The binder covered a face of β-sheet on a DUF1579 domain-containing protein from a Verrucomicrobiales bacterium, where aliphatic and aromatic side chains lay among polar strand residues and partly charged loops. Every structure and every effect on binding described here was predicted computationally, and none was measured.

Target sequence: MLGCAFAPQIQAQASLADRIAEAQAEWLIKSWEGDVDGSKVSLSFKWVIEGHVIASHFKGNNSESFSLIAVNPESGEVEQTGYNKDGKKNTGSWGPKDEMPFLKLTSKDGEGNSQTMGVGFRLIDENNLELQIFNVDANGTVADFSEFSLEMKSVKAKKKI

Starting sequence of the 63-residue minibinder: MSEEAKEIIKSIKAKNMSFSELKEFLKAIMKNSKGKGKDKEKSIRSLAAFILILLFMGGSDVQ

Computed backbone of the complex, before any changes:
Amino acid sequence: MLGCAFAPQIQAQASLADRIAEAQAEWLIKSWEGDVDGSKVSLSFKWVIEGHVIASHFKGNNSESFSLIAVNPESGEVEQTGYNKDGKKNTGSWGPKDEMPFLKLTSKDGEGNSQTMGVGFRLIDENNLELQIFNVDANGTVADFSEFSLEMKSVKAKKKI
Amino acid sequence: MSEEAKEIIKSIKAKNMSFSELKEFLKAIMKNSKGKGKDKEKSIRSLAAFILILLFMGGSDVQ
């Protein structure tokens, strides 16, 4: 997964579904909710073209975006493109970081400057994840450790009792 | 929402910060929370992540 994850043979041969299965990341493709001091946030992933395109829907109080995730057939990268409630575009790429699914997301501010944020999805257990935020420097280098994080639960998560 | 969280959000709105300035502001708040208890540290860390995700993924407005 490390440097070899960018090898052309991986890019040439795998659908999005195959890549997710190979990364053992099928667990992510469902709905997640967080609660921060009484304010709710949700992030859902669902197949909209089975095996090839996932829709990602982020929603919070007075905040929303919708994105599509698919393999770019020329680069072999798993790319994300979406729009927020203000009509602003964001773009990103998915890959592994420390064996967790990782999104490097780029958006432009109102002055045309590009800003990039790393988002890691660490599975705590079957129904709980930790969403981790990483700094990404001007060269695109992701920090080794997250700076902030919040916990999210799957929407239908209940304790086994 | 706690009064402290409301004050942080109000300060962010009043300062009209760039994304880079916001990150530094939130890092400073995280540093100031150290030593005030594990529950406080976790609460502030979660609030900072929440603010950044709301702004970066979902739009320009925090609340």
């Amino acid at each position: 997964m490390l440097g070899c994850a960018f090898a052309p043979q991986i890019q040439a041969q795998a659908s999005l579904a195959d890549r997710i299965a190979e990364a053992q990341a099928e667990w992510l493709i469902k709905s997640w909710e967080g609660d921060v001091d009484g304010s709710k946030v949700s992030l859902s992933f669902k197949w909209v073209i089975e095996g090839h395109v996932i829709a990602s829907h982020f929603k919070g109080n007075n905040s929303e975006s919708f994105s599509l995730i698919a393999v770019n057939p020329e680069s072999g990268e798993v790319e994300q493109t979406g729009y927020n409630k203000d009509g602003k575009k964001n773009t990103g790429s998915w890959g592994p970081k420390d064996e967790m699914p990782f999104l490097k997301l780029t958006s432009k501010d109102g002055e045309g400057n590009s800003q990039t944020m790393g988002v890691g999805f660490r599975l705590i257990d079957e129904n709980n994840l930790e969403l981790q935020i990483f700094n990404v420097d001007a060269n695109g280098t992701v920090a080794d450790f997250s700076e902030f994080s919040l916990e999210m639960k799957s929407v239908k998560a209940k304790k086994k009792i | 929402m706690s009064e402290e969280a409301k004050e942080i959000i109000k300060s962010i709105k009043a300062k009209n910060m760039s994304f880079s300035e916001l990150k530094e502001f939130l890092k400073a708040i995280m540093k100031n929370s150290k030593g005030k208890g594990k529950d406080k540290e976790k609460s502030i860390r979660s609030l900072a992540a929440f603010i950044l995700i709301l702004l970066f993924m979902g739009g320009s407005d925090v609340q």

The binder's third helix lay across the sheet, its second helix ran beside target Phe148, and its terminal segments reached the flanking loops. Each variant was compared with the parent sequence, meaning the best design at that point.

The first variant carried alanine in place of Ser20, methionine in place of Phe50 and leucine in place of Met57. Ser20, in helix 2, had grazed target Gln115. In helix 3, Phe50 had covered target Val36, Ser39 and Val41, while Met57 had touched target Phe58 and Leu105 and hydrogen-bonded through its backbone to Ser65. The predicted effect on binding was neutral, and the parent was retained. Both new helix 3 residues preserved the packing, which suggested that other hydrophobic side chains could serve there, although the bonds to target Ser65 and Asp86 disappeared.

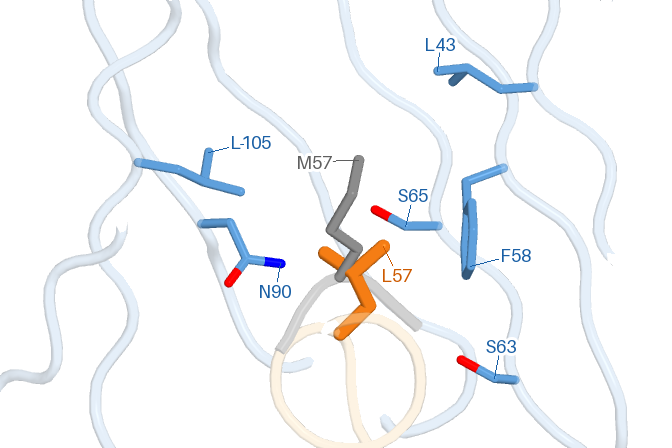
Leucine (orange) in place of Met57 (gray), with target residues including Phe58, Ser65 and Leu105 in blue. These views use one predicted model apiece and draw its polar contacts as dashes; the text goes by what most predictions agree on, which may be fewer bonds.

Lysine was next put in place of Phe56, a helix 3 residue that had rested against target Leu105 to Ser107 and Gln115 to Met117. With this substitution, modelled binding loosened. Lysine kept only the contact with target Met117, probably because a charged tip was poorly suited to covering this partly hydrophobic patch.

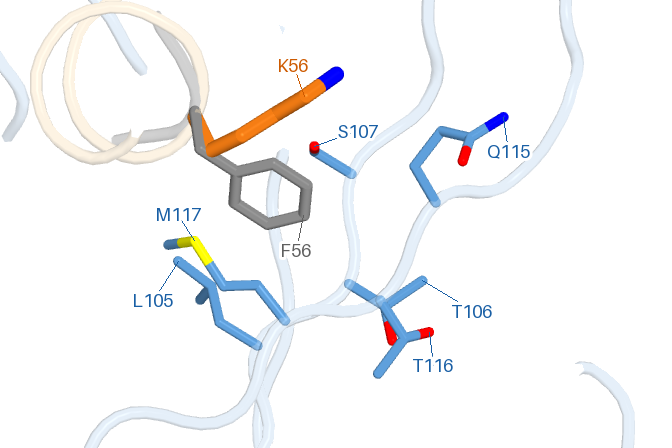
Lysine in place of Phe56, beside target Leu105, Gln115 and Met117.

Another variant combined glutamine in place of Phe19, valine in place of Leu47 and alanine in place of Ser60. Phe19 in helix 2 had touched target Gln115, Leu47 in helix 3 had touched target Val36, and Ser60 in the tail had hydrogen-bonded to target Asp86. This variant was a weaker predicted binder than the parent. Glutamine still reached Gln115, but valine and alanine only skimmed the target. Reduced hydrophobic cover may have contributed, though the substitutions were not tested separately.

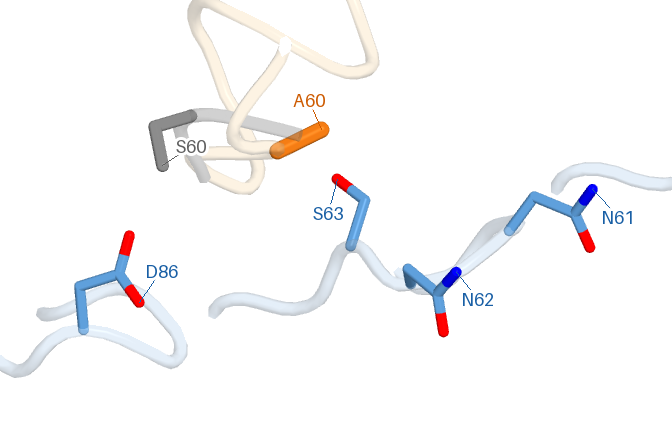
Alanine in place of Ser60, near target Asn61, Asn62, Ser63 and Asp86.

Methionine was tried in place of Lys27, which had formed a salt bridge from helix 2 to target Glu147. Against the parent, the variant was computed to bind more weakly. Methionine met target Met117, Asn135 and Glu147, and binder Phe19 gained contacts, but binder Leu26 and Ala48 left target Phe148 and binder Lys42 lost its salt bridge to target Glu151. The charge pair at position 27 may have helped to hold the helices in position.

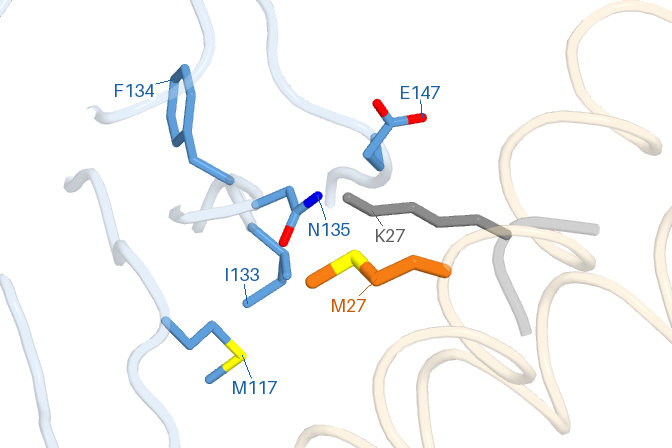
Methionine in place of Lys27, with the old binder overlaid on the new pose, near target Met117, Asn135 and Glu147.

Phenylalanine was introduced in place of Ala49, which had sat in helix 3 against target Phe148, Ser149 and Leu150. The prediction amounted to a large loss for binding. No reliable arrangement of the complex emerged, most likely because the helix lay too close to the strand to admit an aromatic ring.

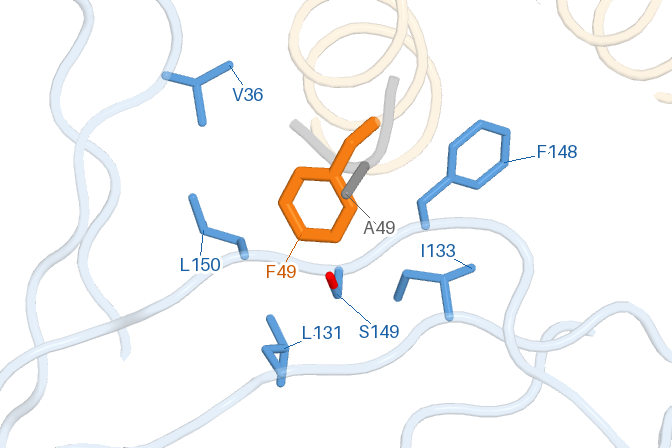
Phenylalanine in place of Ala49, with target Phe148, Ser149 and Leu150.

The next variant had alanine in place of Ser46, lysine in place of Leu54 and serine in place of Gln63. In helix 3, Ser46 had brushed target Val36, Ser149 and Leu150, and Leu54 had contacted target Phe58, Gly60 and Ser63; the terminal Gln63 had no lasting partner. The predicted effect was an improvement, and this variant became the parent sequence. Ala46 settled against target Leu150 and formed a main-chain hydrogen bond with Ser149, Lys54 still touched target Phe58 and Ser63, and the new serine's backbone bonded to target Asn61. Alanine, being small, nonpolar and helix-favoring, may have seated the helix better, but its contribution was not isolated.

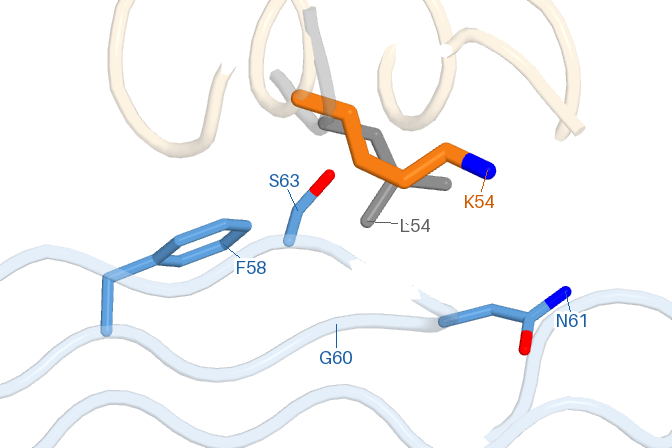
Lysine in place of Leu54, beside target Phe58, Gly60, Asn61 and Ser63.

Phenylalanine in place of Ala48, tryptophan in place of Phe56 and lysine in place of Ser60 were then combined. Ala48 had touched target Phe148, Phe56 had covered the patch around target Leu105 and Met117, and Ser60 had only grazed target Asp86. Together they gave much looser modelled binding. Phe48 still met target Phe148, tryptophan hydrogen-bonded to the backbone of target Leu105 and Gln115, and lysine made little contact. However, binder Met30 lost its packing against target Phe148, as did binder Arg45 against target Ser149, so the added bulk may have disturbed neighboring contacts.

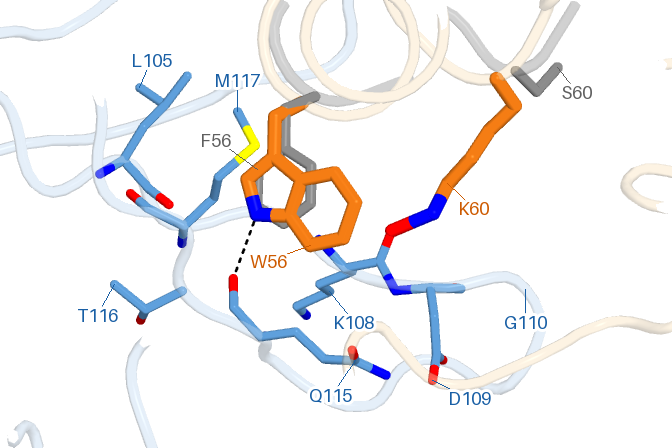
Tryptophan in place of Phe56 and lysine in place of Ser60, with target Leu105, Asp109, Gln115 and Met117.

Aspartate was put in place of Phe56, whose ring had contacted target Leu105, Ser107 and Gln115 to Met117. This variant was a far weaker predicted binder than the parent and could not be placed on the target with confidence. A short carboxylate would presumably have shed water at considerable cost while covering little of the patch.

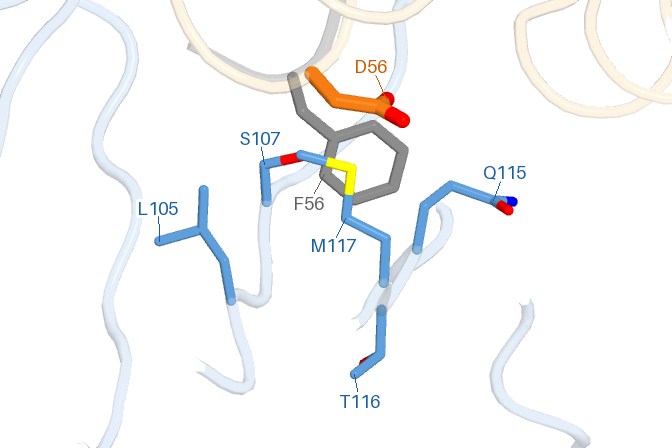
Aspartate in place of Phe56, with target Leu105, Ser107, Gln115 and Met117.

A further variant paired leucine in place of Met1, which had touched target Asp37, with arginine in place of Phe50, which had covered target Val36, Ser39, Val41 and Gly60. Relative to the parent, it was expected to bind more weakly. Leucine touched target Ser39 and made a main-chain bond with Asp37. Arginine hydrogen-bonded to target Ser39 and kept Val36 but gave up Val41 and Gly60. The lost nonpolar packing was a plausible cause, although an effect of Leu1 could not be excluded.

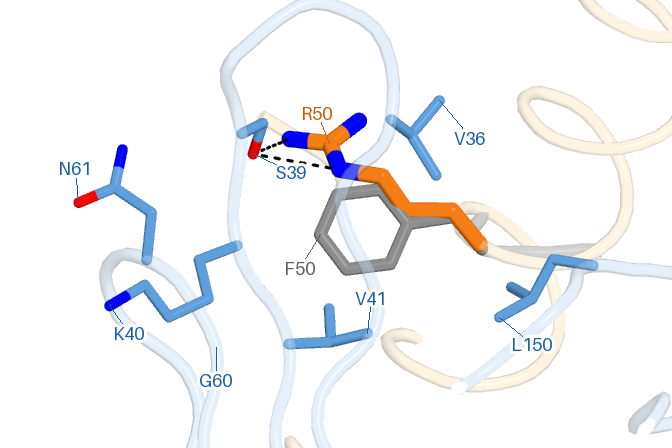
Arginine in place of Phe50, near target Val36, Ser39, Val41 and Gly60.

Methionine was tested in place of Phe56, again over target Leu105, Ser107 and Gln115 to Met117. The computed result was a gain for binding, and the substitution was carried forward. Methionine retained these contacts except for Ser107, and the backbone of binder Lys54 bonded to target Ser63. A flexible, uncharged chain may have fitted the patch more easily than a rigid ring.

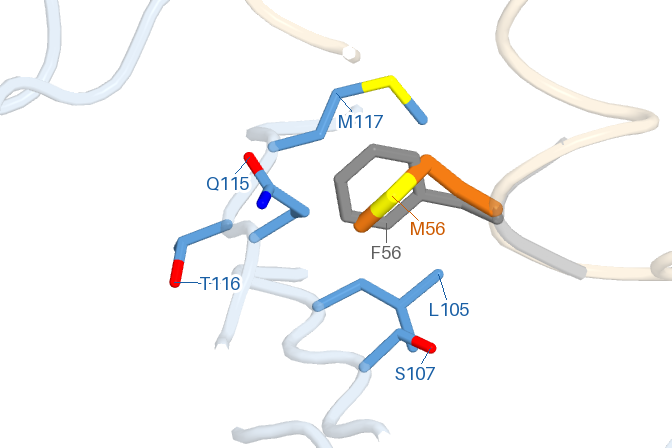
Methionine in place of Phe56, beside target Leu105, Gln115, Thr116 and Met117.

Glutamate in place of Ala5 was combined with methionine in place of Leu26. Ala5, in helix 1, had lain against target Asp37, and Leu26, in helix 2, against target Phe148. The effect on predicted binding was a large reduction. Methionine kept the Phe148 contact, whereas glutamate brought a negative charge next to Asp37, which lost a hydrogen bond from binder Ser2. Charge repulsion was the likelier explanation, though it was not tested alone.

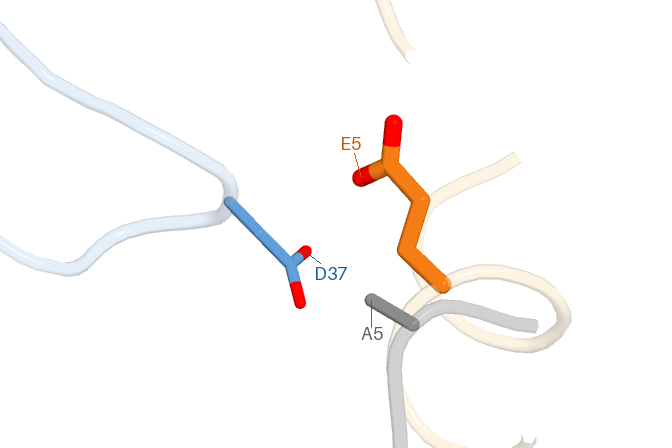
Glutamate in place of Ala5, beside target Asp37.

Aspartate was tried in place of Ala48, the helix 3 residue whose methyl group had faced target Phe148. Once it was introduced, modelled binding became much looser, and no dependable complex was obtained. A carboxylate was probably ill suited to the confined, nonpolar surroundings of that ring.

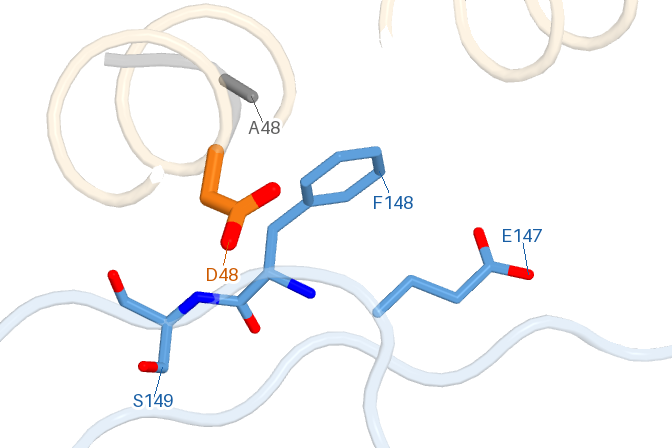
Aspartate in place of Ala48, overlaid on the earlier design's pose, with target Glu147, Phe148 and Ser149.

The following variant had arginine in place of Lys27 and leucine in place of Ile53. Lys27 had paired with target Glu147, and Ile53, in helix 3, had contacted target Phe58, Leu131 and Ile133. The variant was a stronger predicted binder and became the parent sequence. Arginine kept the salt bridge and added a hydrogen bond to target Asn135, while leucine met the same hydrophobic residues as isoleucine. Either the broader hydrogen bonding of arginine or the shape and helical preference of leucine could have been responsible.

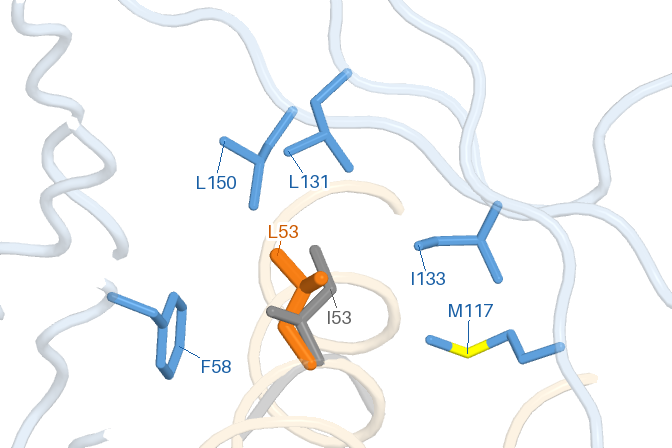
Leucine in place of Ile53, among target Phe58, Leu131 and Ile133.

Phenylalanine in place of Lys23, leucine in place of Phe50 and lysine in place of Ser60 came next. Lys23, in helix 2, had hydrogen-bonded to target Asn135, Phe50 had covered the region of target Val36 and Val41, and the Ser60 backbone had bonded to target Asp86. Variant and parent were predicted to bind about equally, so the parent was kept. Phe23 spread over target Ile133, Asn135, Glu147 and Phe148, Leu50 retained both valines, and Lys60 preserved the backbone bond. The new packing may have been offset by lost hydrogen bonds, including those to Asn135.

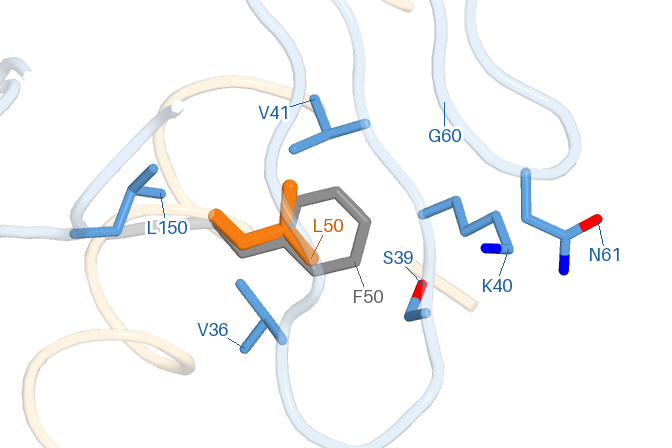
Leucine in place of Phe50, near target Val36, Ser39 and Val41.

Phenylalanine in place of Lys23 was also paired with arginine in place of Ala5; the original residues had contacted target Asn135 and Asp37, respectively. The pair made no appreciable difference to computed binding and was not adopted. Arginine lay against Asp37 and hydrogen-bonded to target Ser39 and the Val36 backbone, and Phe23 packed as before. Hydrogen bonds to target Asn135, Ser63 and Glu64 were lost, perhaps cancelling these additions.

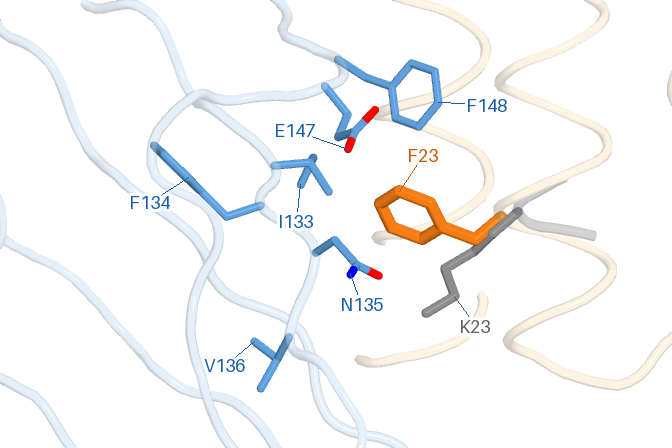
Phenylalanine in place of Lys23, beside target Ile133, Asn135, Glu147 and Phe148.

Threonine was put in place of Ser18, a loop residue with no persistent contact with the target. The predicted effect was neutral, leaving the parent unchanged. Threonine also stayed clear of the target, which probably explained why its extra methyl group mattered little.

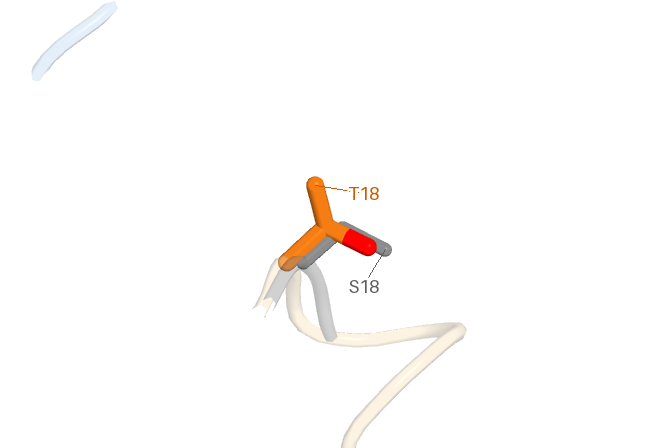
Threonine in place of Ser18, with no target residue near enough to be shown.

Lysine was tested alone in place of Ser60, whose backbone had bonded to target Asp86. Modelled binding held steady, and serine was retained. Lysine found no stable partner, and the backbone bonds from binder Gly58 and Gly59 also lapsed, suggesting that these contacts around the end of helix 3 contributed little.

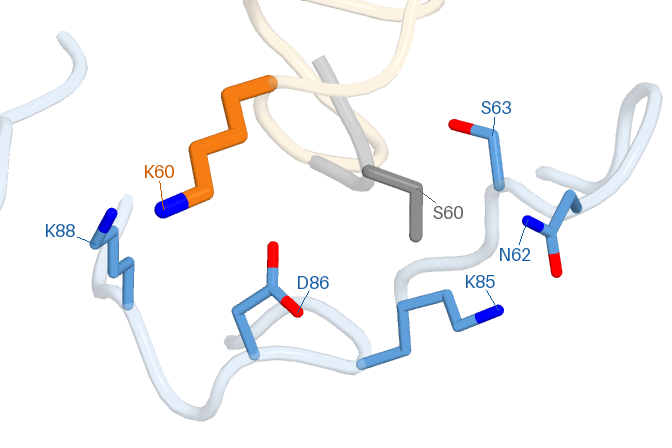
Lysine in place of Ser60, near target Lys85, Asp86 and Lys88.

Tyrosine in place of Ser2 was combined with asparagine in place of Lys23. Ser2 had hydrogen-bonded to target Asp37 through both backbone and side chain, and Lys23 to target Asn135. Compared with the parent, the variant was predicted to bind more weakly. Tyrosine made no lasting contact, and asparagine scarcely reached the target. Binder Met1 and Ala5 lost their packing against Asp37 while binder Lys6 and Lys10 formed salt bridges with it, suggesting a shift of helix 1, but neither substitution could be singled out.

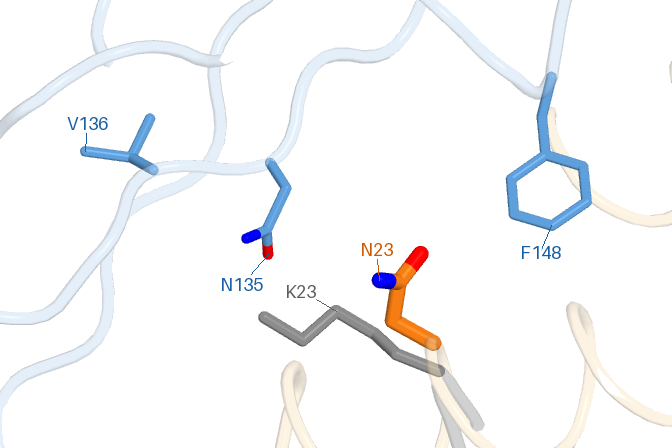
Asparagine in place of Lys23, near target Asn135, Val136 and Phe148.

The best design overall differed from the start by Arg27, Ala46, Leu53, Lys54, Met56 and Ser63. It was predicted to bind far better than the starting design, and its interface was modelled with confidence.

Final sequence: MSEEAKEIIKSIKAKNMSFSELKEFLRAIMKNSKGKGKDKEKSIRALAAFILLKLMMGGSDVS

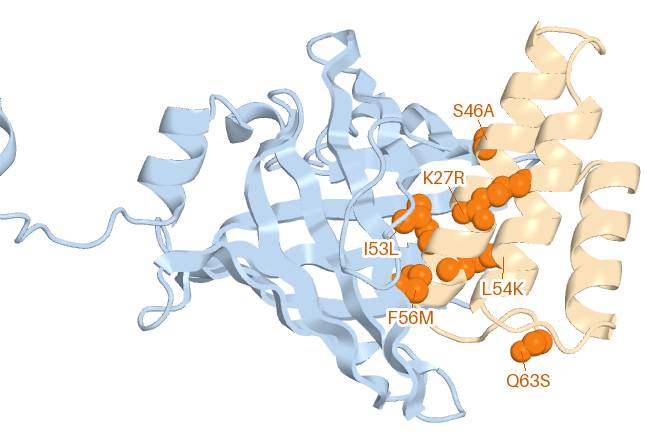
The final complex, with the target in pale blue, the binder in pale orange and side chains that differ from the start as orange spheres.

Taken together, the predictions favored a closely seated third helix with a mostly nonpolar face. Alanine suited binder positions 46, 48 and 49, against target Phe148 to Leu150. Larger hydrophobic residues suited position 50 over target Val36 and Val41, and positions 53 and 57 around target Phe58; methionine or leucine at 50 and leucine at 57 were tolerated within combined variants. At position 56, over target Leu105 and Met117, methionine was preferred to phenylalanine, the only predicted gain traced to a single substitution.

Around this core, the predictions favored nonpolar residues at binder positions 26 and 30 beside target Phe148, a positive charge at 27 facing target Glu147, and retention of the N-terminal hydrogen bonds to target Asp37. Binder positions 18 and 60 showed some latitude, as did 23 when phenylalanine replaced its hydrogen bond with packing. The features to avoid were bulk at 49, aspartate at 48 and either charge at 56, together with, on the less direct evidence of combined variants, arginine at 50, an acidic residue at 5 and simultaneous enlargement of 48 and 56.